Designing a nanobody against the RQC P-site tRNA stabilizing factor

On one face of the bacterial RQC P-site tRNA stabilizing factor, greasy isoleucine and valine side chains lie along beta strands beside acidic and basic ones. The chemical problem for a binder was to cover the nonpolar surface without stranding those charges, which are costly to pull out of water. The structures and binding effects described here, however plausible, were computed and not measured.

Target sequence: MRLDKFLKISRIIKRRTVAKDFALSERIMVNGRVAKPSTLVKTGDIVSLKIGERQTVFEILAIKDNIKAAEAKSLYRIIE

Starting nanobody: EVQLVESGGGLVQAGGSLGLSCSASGLTIRRNVMGWYRQAPGKQREFVARIYLDGDTSYADTVKGRFTISRDNAKNTVYLQMNSLKPEDTAVYYCSSFDKRVRFYWGQGTLVTVSS

Residues are numbered sequentially along each chain, without an antibody numbering scheme. Every swap was made in the nanobody, and each mutant was built on and compared with the current lead, initially the starting design.

1. V33A trimmed a CDR1 valine that had no steady contact with the target. The swap was expected to leave binding about as it was, and the current lead stayed. Ala33 found no lasting partner either, so the interface probably had little to lose or gain.

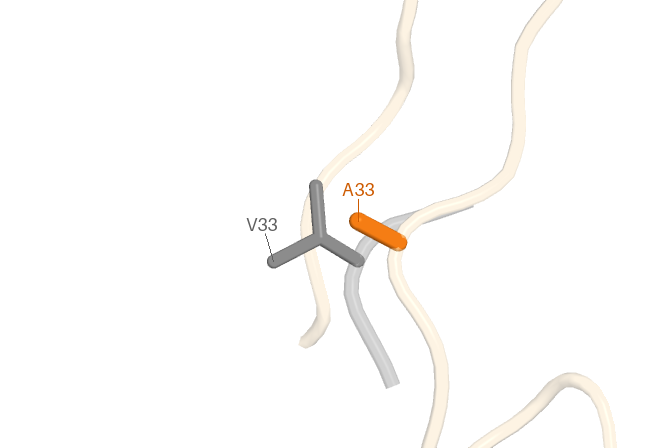
V33A, with no target residue near enough to draw; close-ups show old side chains in gray, new ones in orange and target residues in blue. In every panel, a dashed line is a polar contact in that particular model; the text goes by what most predictions agree on, which may be fewer bonds.

2. Y52N/S58Y changed two CDR2 residues that both hydrogen-bonded to the target's Glu59, with Tyr52 also resting against Arg77 and Ile79. In the prediction, this mutant looked like a worse binder than the current lead. It could not be placed reliably on the target. Asparagine may have lacked tyrosine's reach, or the new ring at 58 may have been too bulky.

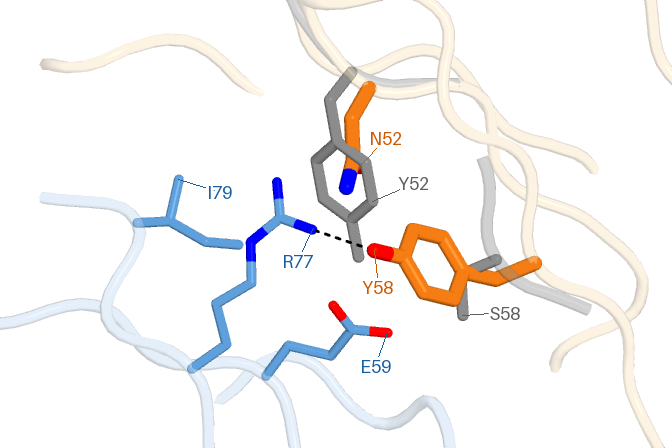
Y52N/S58Y with the target's Glu59, Arg77 and Ile79.

3. R50Q replaced a CDR2 arginine that formed a salt bridge with the target's Glu59, hydrogen-bonded to the Gly44 backbone and lay against Ile46. Its predicted affinity came out behind the current lead's. No dependable pose emerged. Glutamine can donate hydrogen bonds, but it is shorter and neutral, and probably could not serve the backbone and the carboxylate together.

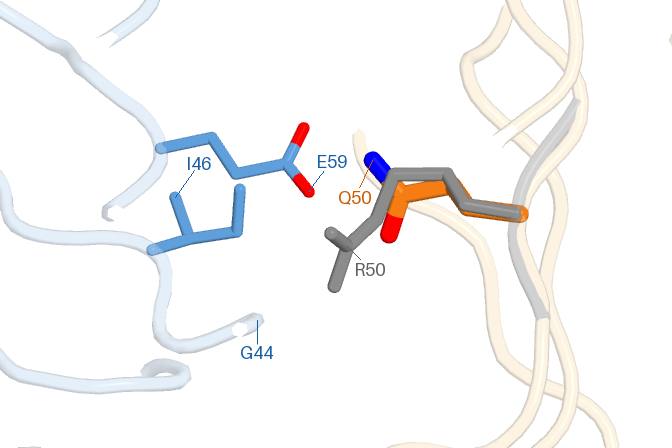
R50Q overlaid on the earlier design's pose, with the target's Gly44, Ile46 and Glu59.

4. R101Y/V102G altered CDR3, where Arg101 had no steady partner and Val102 leaned on the target's Val57. With both swaps, the complex was predicted to be more stable, and this mutant became the current lead. Tyr101 only grazed the target's Gln55 and Val57, as did Gly102, which also brushed Ser48. The binder's Arg50 now fitted against Glu59 more closely. These light contacts explained little, though glycine may have let the loop settle more comfortably.

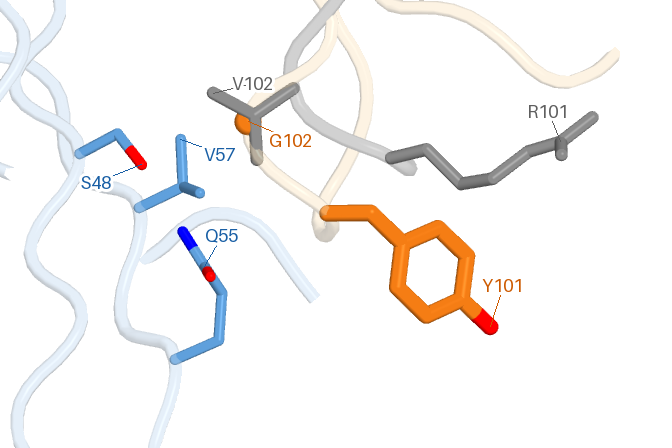
R101Y/V102G with the target's Ser48, Gln55 and Val57.

5. Y52N/F104N removed two aromatic rings. Tyr52 had hydrogen-bonded to the target's Glu59 and touched Arg77, while Phe104 in CDR3 covered Asn31, Gly32 and Ile46. The mutant was predicted to lose a great deal of affinity. Its placement was uncertain, plausibly because small amides could not replace the broad surfaces of the rings.

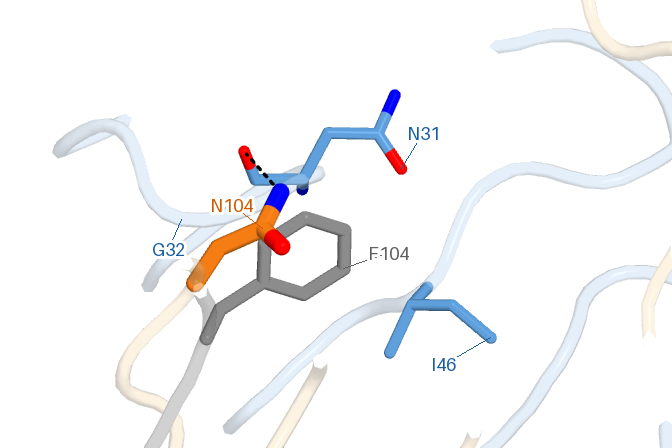
F104N with the target's Asn31, Gly32 and Ile46.

6. R50T/G102L shortened the arginine that reached the target's Gly44, Ile46 and Glu59, and enlarged the glycine that skimmed Ser48, Gln55 and Val57. The modelled binder was a much weaker hit than the current lead, with no trustworthy pose. Threonine could not supply a salt bridge, and leucine may have crowded CDR3.

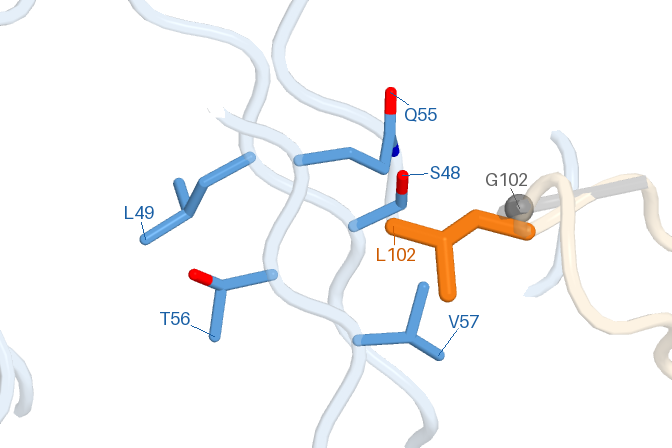
G102L overlaid on the earlier design's pose, with target residues including Ser48, Gln55 and Val57.

7. R50Y/F104Q changed both the partner of the target's Glu59 and Gly44 and the ring over Asn31 and Gly32, each of which also touched Ile46. The pair was expected to weaken binding sharply. The complex was poorly defined. Tyrosine offered size without positive charge, and glutamine was probably a poor cover for the isoleucine.

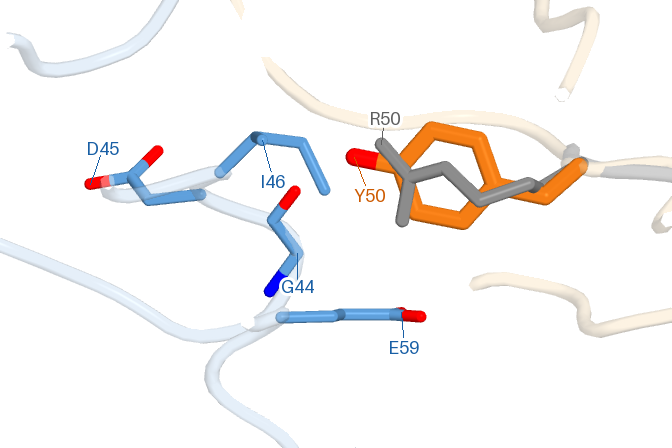
R50Y overlaid on the earlier design's pose, with the target's Gly44, Asp45, Ile46 and Glu59.

8. D56E/G102Q lengthened the CDR2 acid paired with the target's Arg77 and added a side chain to the glycine near Ser48, Gln55 and Val57. This mutant looked like a far worse binder in the calculation, and no clear pose was found. Glutamate kept the charge, so its extra length, the loss of glycine or both may have been responsible.

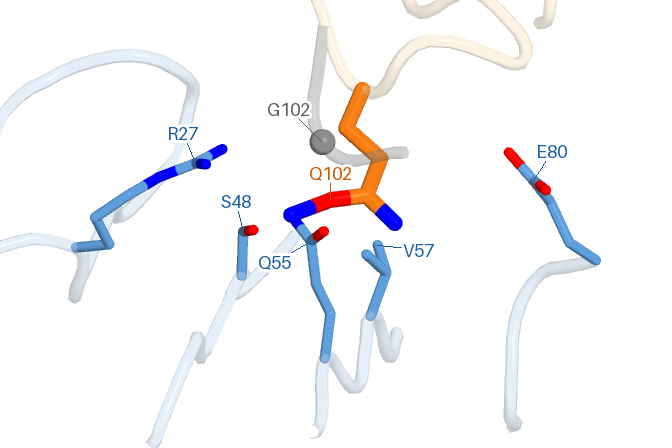
G102Q with target residues including Ser48, Gln55, Val57 and Glu80.

9. R50L/F104R put a hydrocarbon in place of the arginine bound to the target's Glu59 and Gly44, and a charge in place of the ring over Asn31, Gly32 and Ile46. Computed affinity fell far behind the current lead's. With the pose unresolved, the likely reading was a double mismatch: leucine could not pair with a carboxylate, and arginine was ill suited to nonpolar surface.

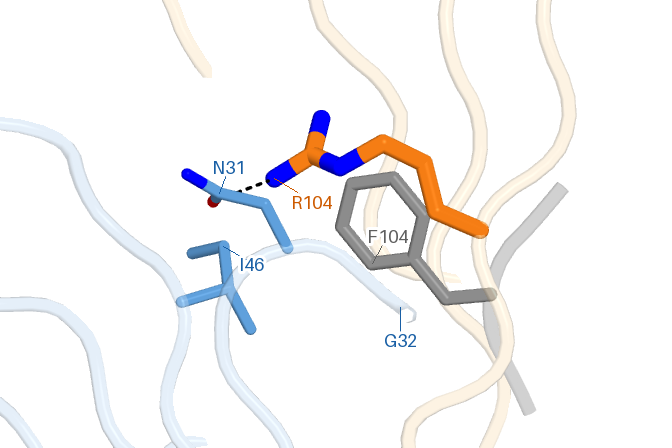
F104R with the target's Asn31, Gly32 and Ile46.

10. R50Q/D54N neutralized two CDR2 residues: Arg50, which engaged the target's Gly44, Ile46 and Glu59, and Asp54, which only brushed Arg77. The resulting complex was predicted to be much less stable, and its geometry was uncertain. R50Q had already hurt the prediction by itself, so this said little about Asp54.

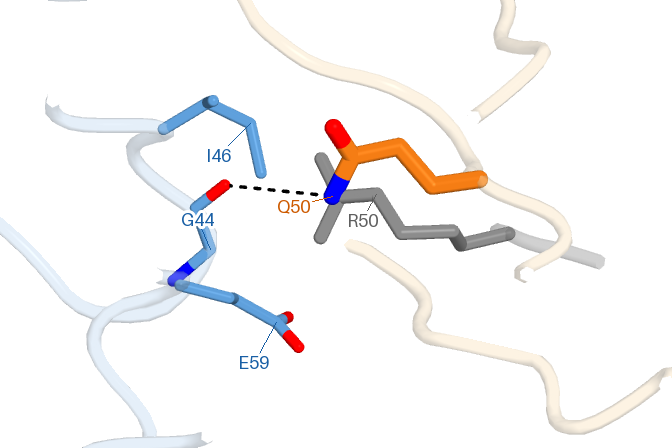
R50Q with the target's Gly44, Ile46 and Glu59.

11. D54S/F104R replaced the aspartate at the fringe of the target's Arg77 and the phenylalanine against Asn31, Gly32 and Ile46. The mutant was expected to lose much of its affinity. It lacked a convincing pose even with Arg50 intact. Losing the ring seemed the likelier cause, given its more extensive contact, but neither swap was tested alone.

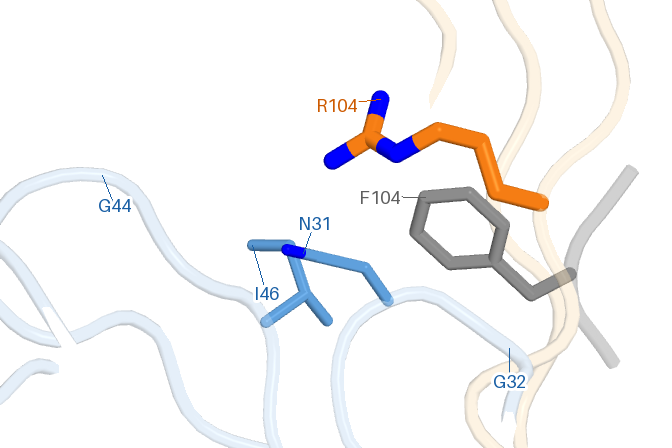
F104R with the target's Asn31, Gly32, Gly44 and Ile46.

12. Y52E put an acid in place of the tyrosine that hydrogen-bonded to the target's Glu59 and rested on Arg77. The binder was predicted to be a far weaker hit. It could not be positioned with confidence. Although glutamate might have paired with Arg77, it removed both the ring and a hydrogen-bond donor, and probably repelled Glu59.

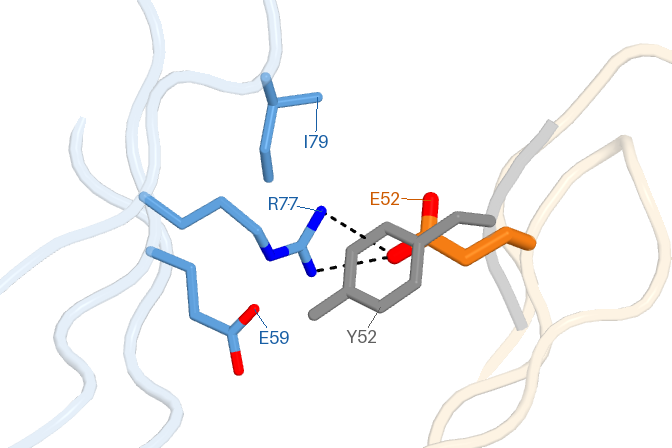
Y52E with the target's Glu59, Arg77 and Ile79.

13. K100L/G102Y changed the CDR3 lysine lying against the target's Glu80 and the glycine that skirted Ser48, Gln55 and Val57. These swaps were expected to weaken binding greatly. No reliable arrangement emerged. Leucine gave up a positive charge near an acid, while tyrosine may have restricted the loop.

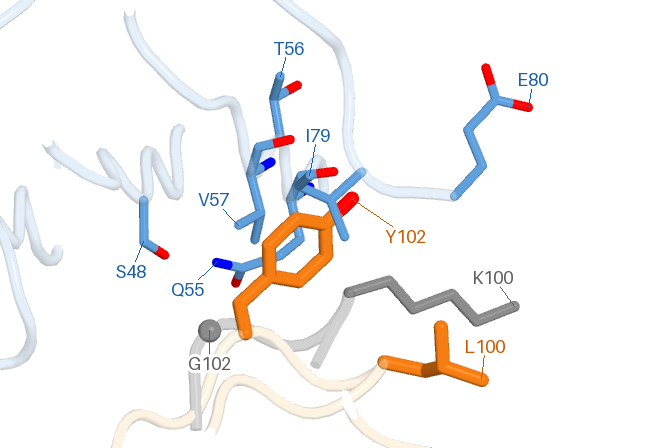
K100L/G102Y overlaid on the earlier design's pose, with target residues including Gln55, Val57, Ile79 and Glu80.

14. L53R/F98V replaced a CDR2 leucine with no steady contact and a CDR3 phenylalanine that spanned the target's Ile46, Val57 and Ile79. The mutant looked like a far better binder in the prediction and became the current lead, keeping R101Y/V102G. Arg53 lay along the target's Glu80 and hydrogen-bonded to its backbone. Val98 held on to Ile46, and the binder's Val33 now reached Ile79. Arginine probably suited the acidic end of the target chain, and the smaller valine may have allowed a closer approach, but their contributions were not separated.

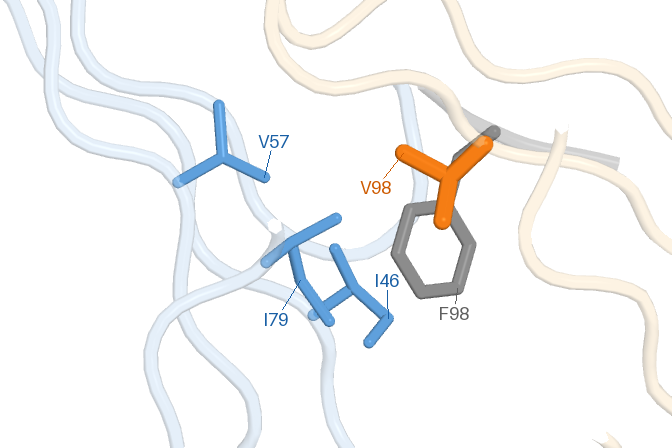
F98V with the target's Ile46, Val57 and Ile79.

15. V98F/G102V restored two starting residues, replacing the valine on the target's Ile46 and the glycine near Ser48, Gln55 and Val57. Predicted affinity came out behind the current lead's. Phe98 touched Ile46 and Ile79, Val102 met Ser48, and the binder's Tyr52 and Ser58 regained Ile79 and Glu59, respectively. However, Val33 left Ile79, Arg50 sat less snugly against Glu59, and framework Tyr37 lost a hydrogen bond to the Gly44 backbone. The added bulk may have shifted the whole binder.

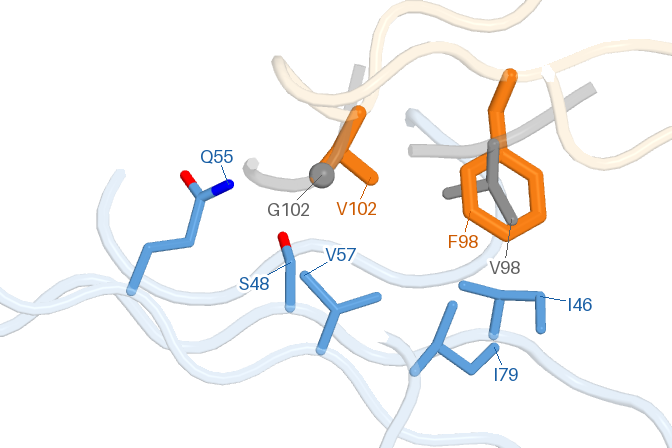
V98F/G102V with the target's Ile46, Ser48, Gln55, Val57 and Ile79.

16. Y101R/G102V reversed the swaps of mutant 4. By now Tyr101 hydrogen-bonded through its backbone to the target's Gln55, while Gly102 still made only glancing contacts. The modelled complex was less stable. Val102 reached the target's Val57, but Arg101 had no steady partner, and the binder's Val33, Arg53 and Val98 lost their close fit against Ile79, Glu80 and Ile46, respectively. This suggested that the Tyr101/Gly102 pair helped seat the rest of the interface.

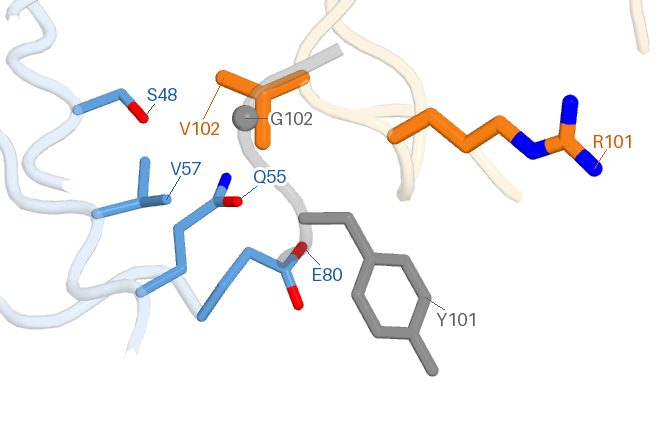
Y101R/G102V with the target's Ser48, Gln55, Val57 and Glu80.

17. V98I/G102Y enlarged the valine on the target's Ile46 and the glycine beside Ser48, Gln55 and Val57. The mutant was predicted to lose affinity. Ile98 kept Ile46, and Tyr102 spread across Gln55, Val57, Ile79 and Glu80, hydrogen-bonding to the backbone of the last two. The binder's Tyr52 also gained Ile79. Yet Val33 lost Ile79, Tyr37 lost Gly44, and Arg53 no longer lay along Glu80. A well-connected new side chain had apparently come at the expense of the fit elsewhere.

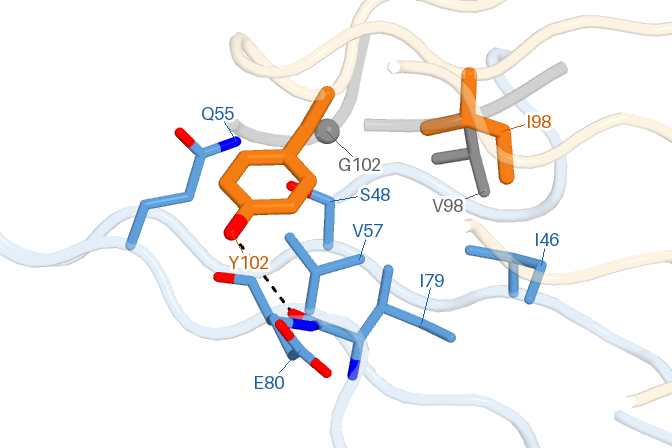
V98I/G102Y with target residues including Ile46, Gln55, Val57, Ile79 and Glu80.

18. V33A shortened the CDR1 valine, which now rested against the target's Ile79. The binder was predicted to be a stronger hit and became the current lead. Ala33 kept the same partner, so the contacts alone did not explain the gain. A methyl group may simply have fitted the space better. The same swap had been neutral in mutant 1, when this position did not steadily touch the target.

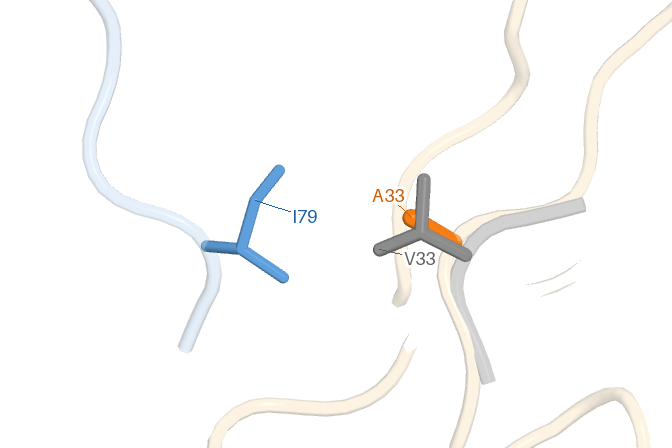
V33A with the target's Ile79.

19. Y52H/D56G changed two CDR2 neighbors of the target's Arg77: Tyr52, which also hydrogen-bonded to Glu59, and Asp56, which formed a salt bridge with the arginine. The pair was expected to weaken binding. His52 preserved tyrosine's contacts and the binder's Ser58 regained its bond to Glu59, but Gly56 only grazed Arg77. The missing salt bridge was the likeliest cause, although the smaller ring may have contributed.

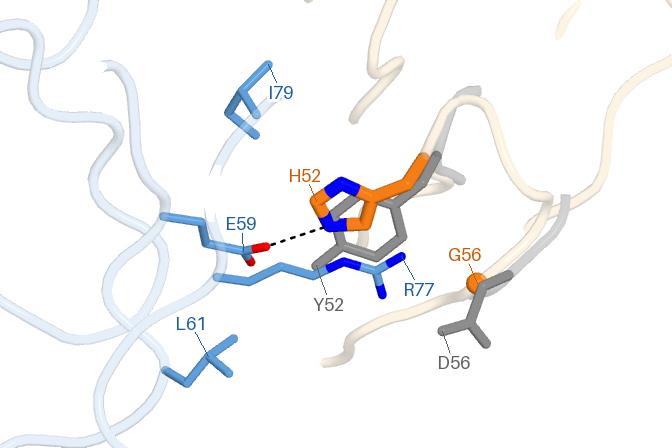
Y52H/D56G with the target's Glu59, Leu61, Arg77 and Ile79.

The best design was mutant 18, carrying V33A/L53R/F98V/R101Y/V102G. It was predicted to bind far better than the starting nanobody, with a confidently modelled interface.

Final nanobody: EVQLVESGGGLVQAGGSLGLSCSASGLTIRRNAMGWYRQAPGKQREFVARIYRDGDTSYADTVKGRFTISRDNAKNTVYLQMNSLKPEDTAVYYCSSVDKYGRFYWGQGTLVTVSS

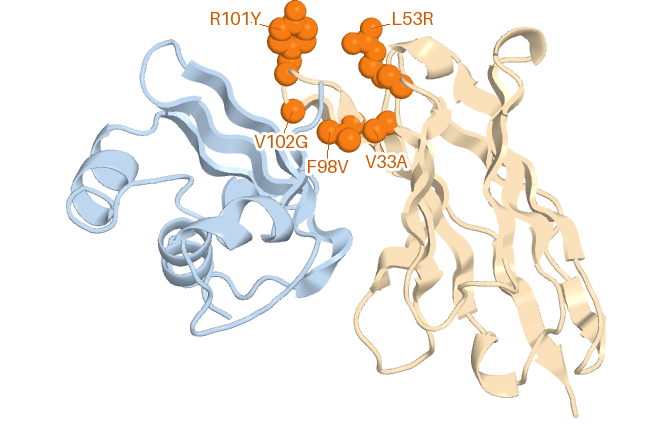
The final complex, with the target in pale blue, the binder in pale orange and side chains that differ from the start as orange spheres.

For this target, the predictions favored a CDR2 that matched the exposed charges. The binder's Arg50 paired with Glu59 while reaching Gly44 and Ile46, and every mutant that replaced it fared worse. Tyr52 offered a hydrogen-bond donor to Glu59 and a ring to Arg77, which also formed salt bridges with the binder's Asp54 and Asp56. The binder's Arg53 and Lys100 lay against Glu80. In the framework, Tyr37 and Phe47 met the target's Gly44, and the backbone of Arg45 bonded to Lys42.

Over the nonpolar patch, the predictions favored a ring at binder position 104 to cover Asn31, Gly32 and Ile46, with compact Val98 and Ala33 around Ile46 and Ile79. They also favored Tyr101, whose backbone bonded to Gln55, followed by glycine. The changes to avoid were removing the charge at 50, putting an acid at 52, placing polar side chains at 104, and adding bulk at 98 or 102, though the evidence for those last three positions came only from paired swaps. Extra contacts at one position were no advantage when the rest of the binder lost its fit.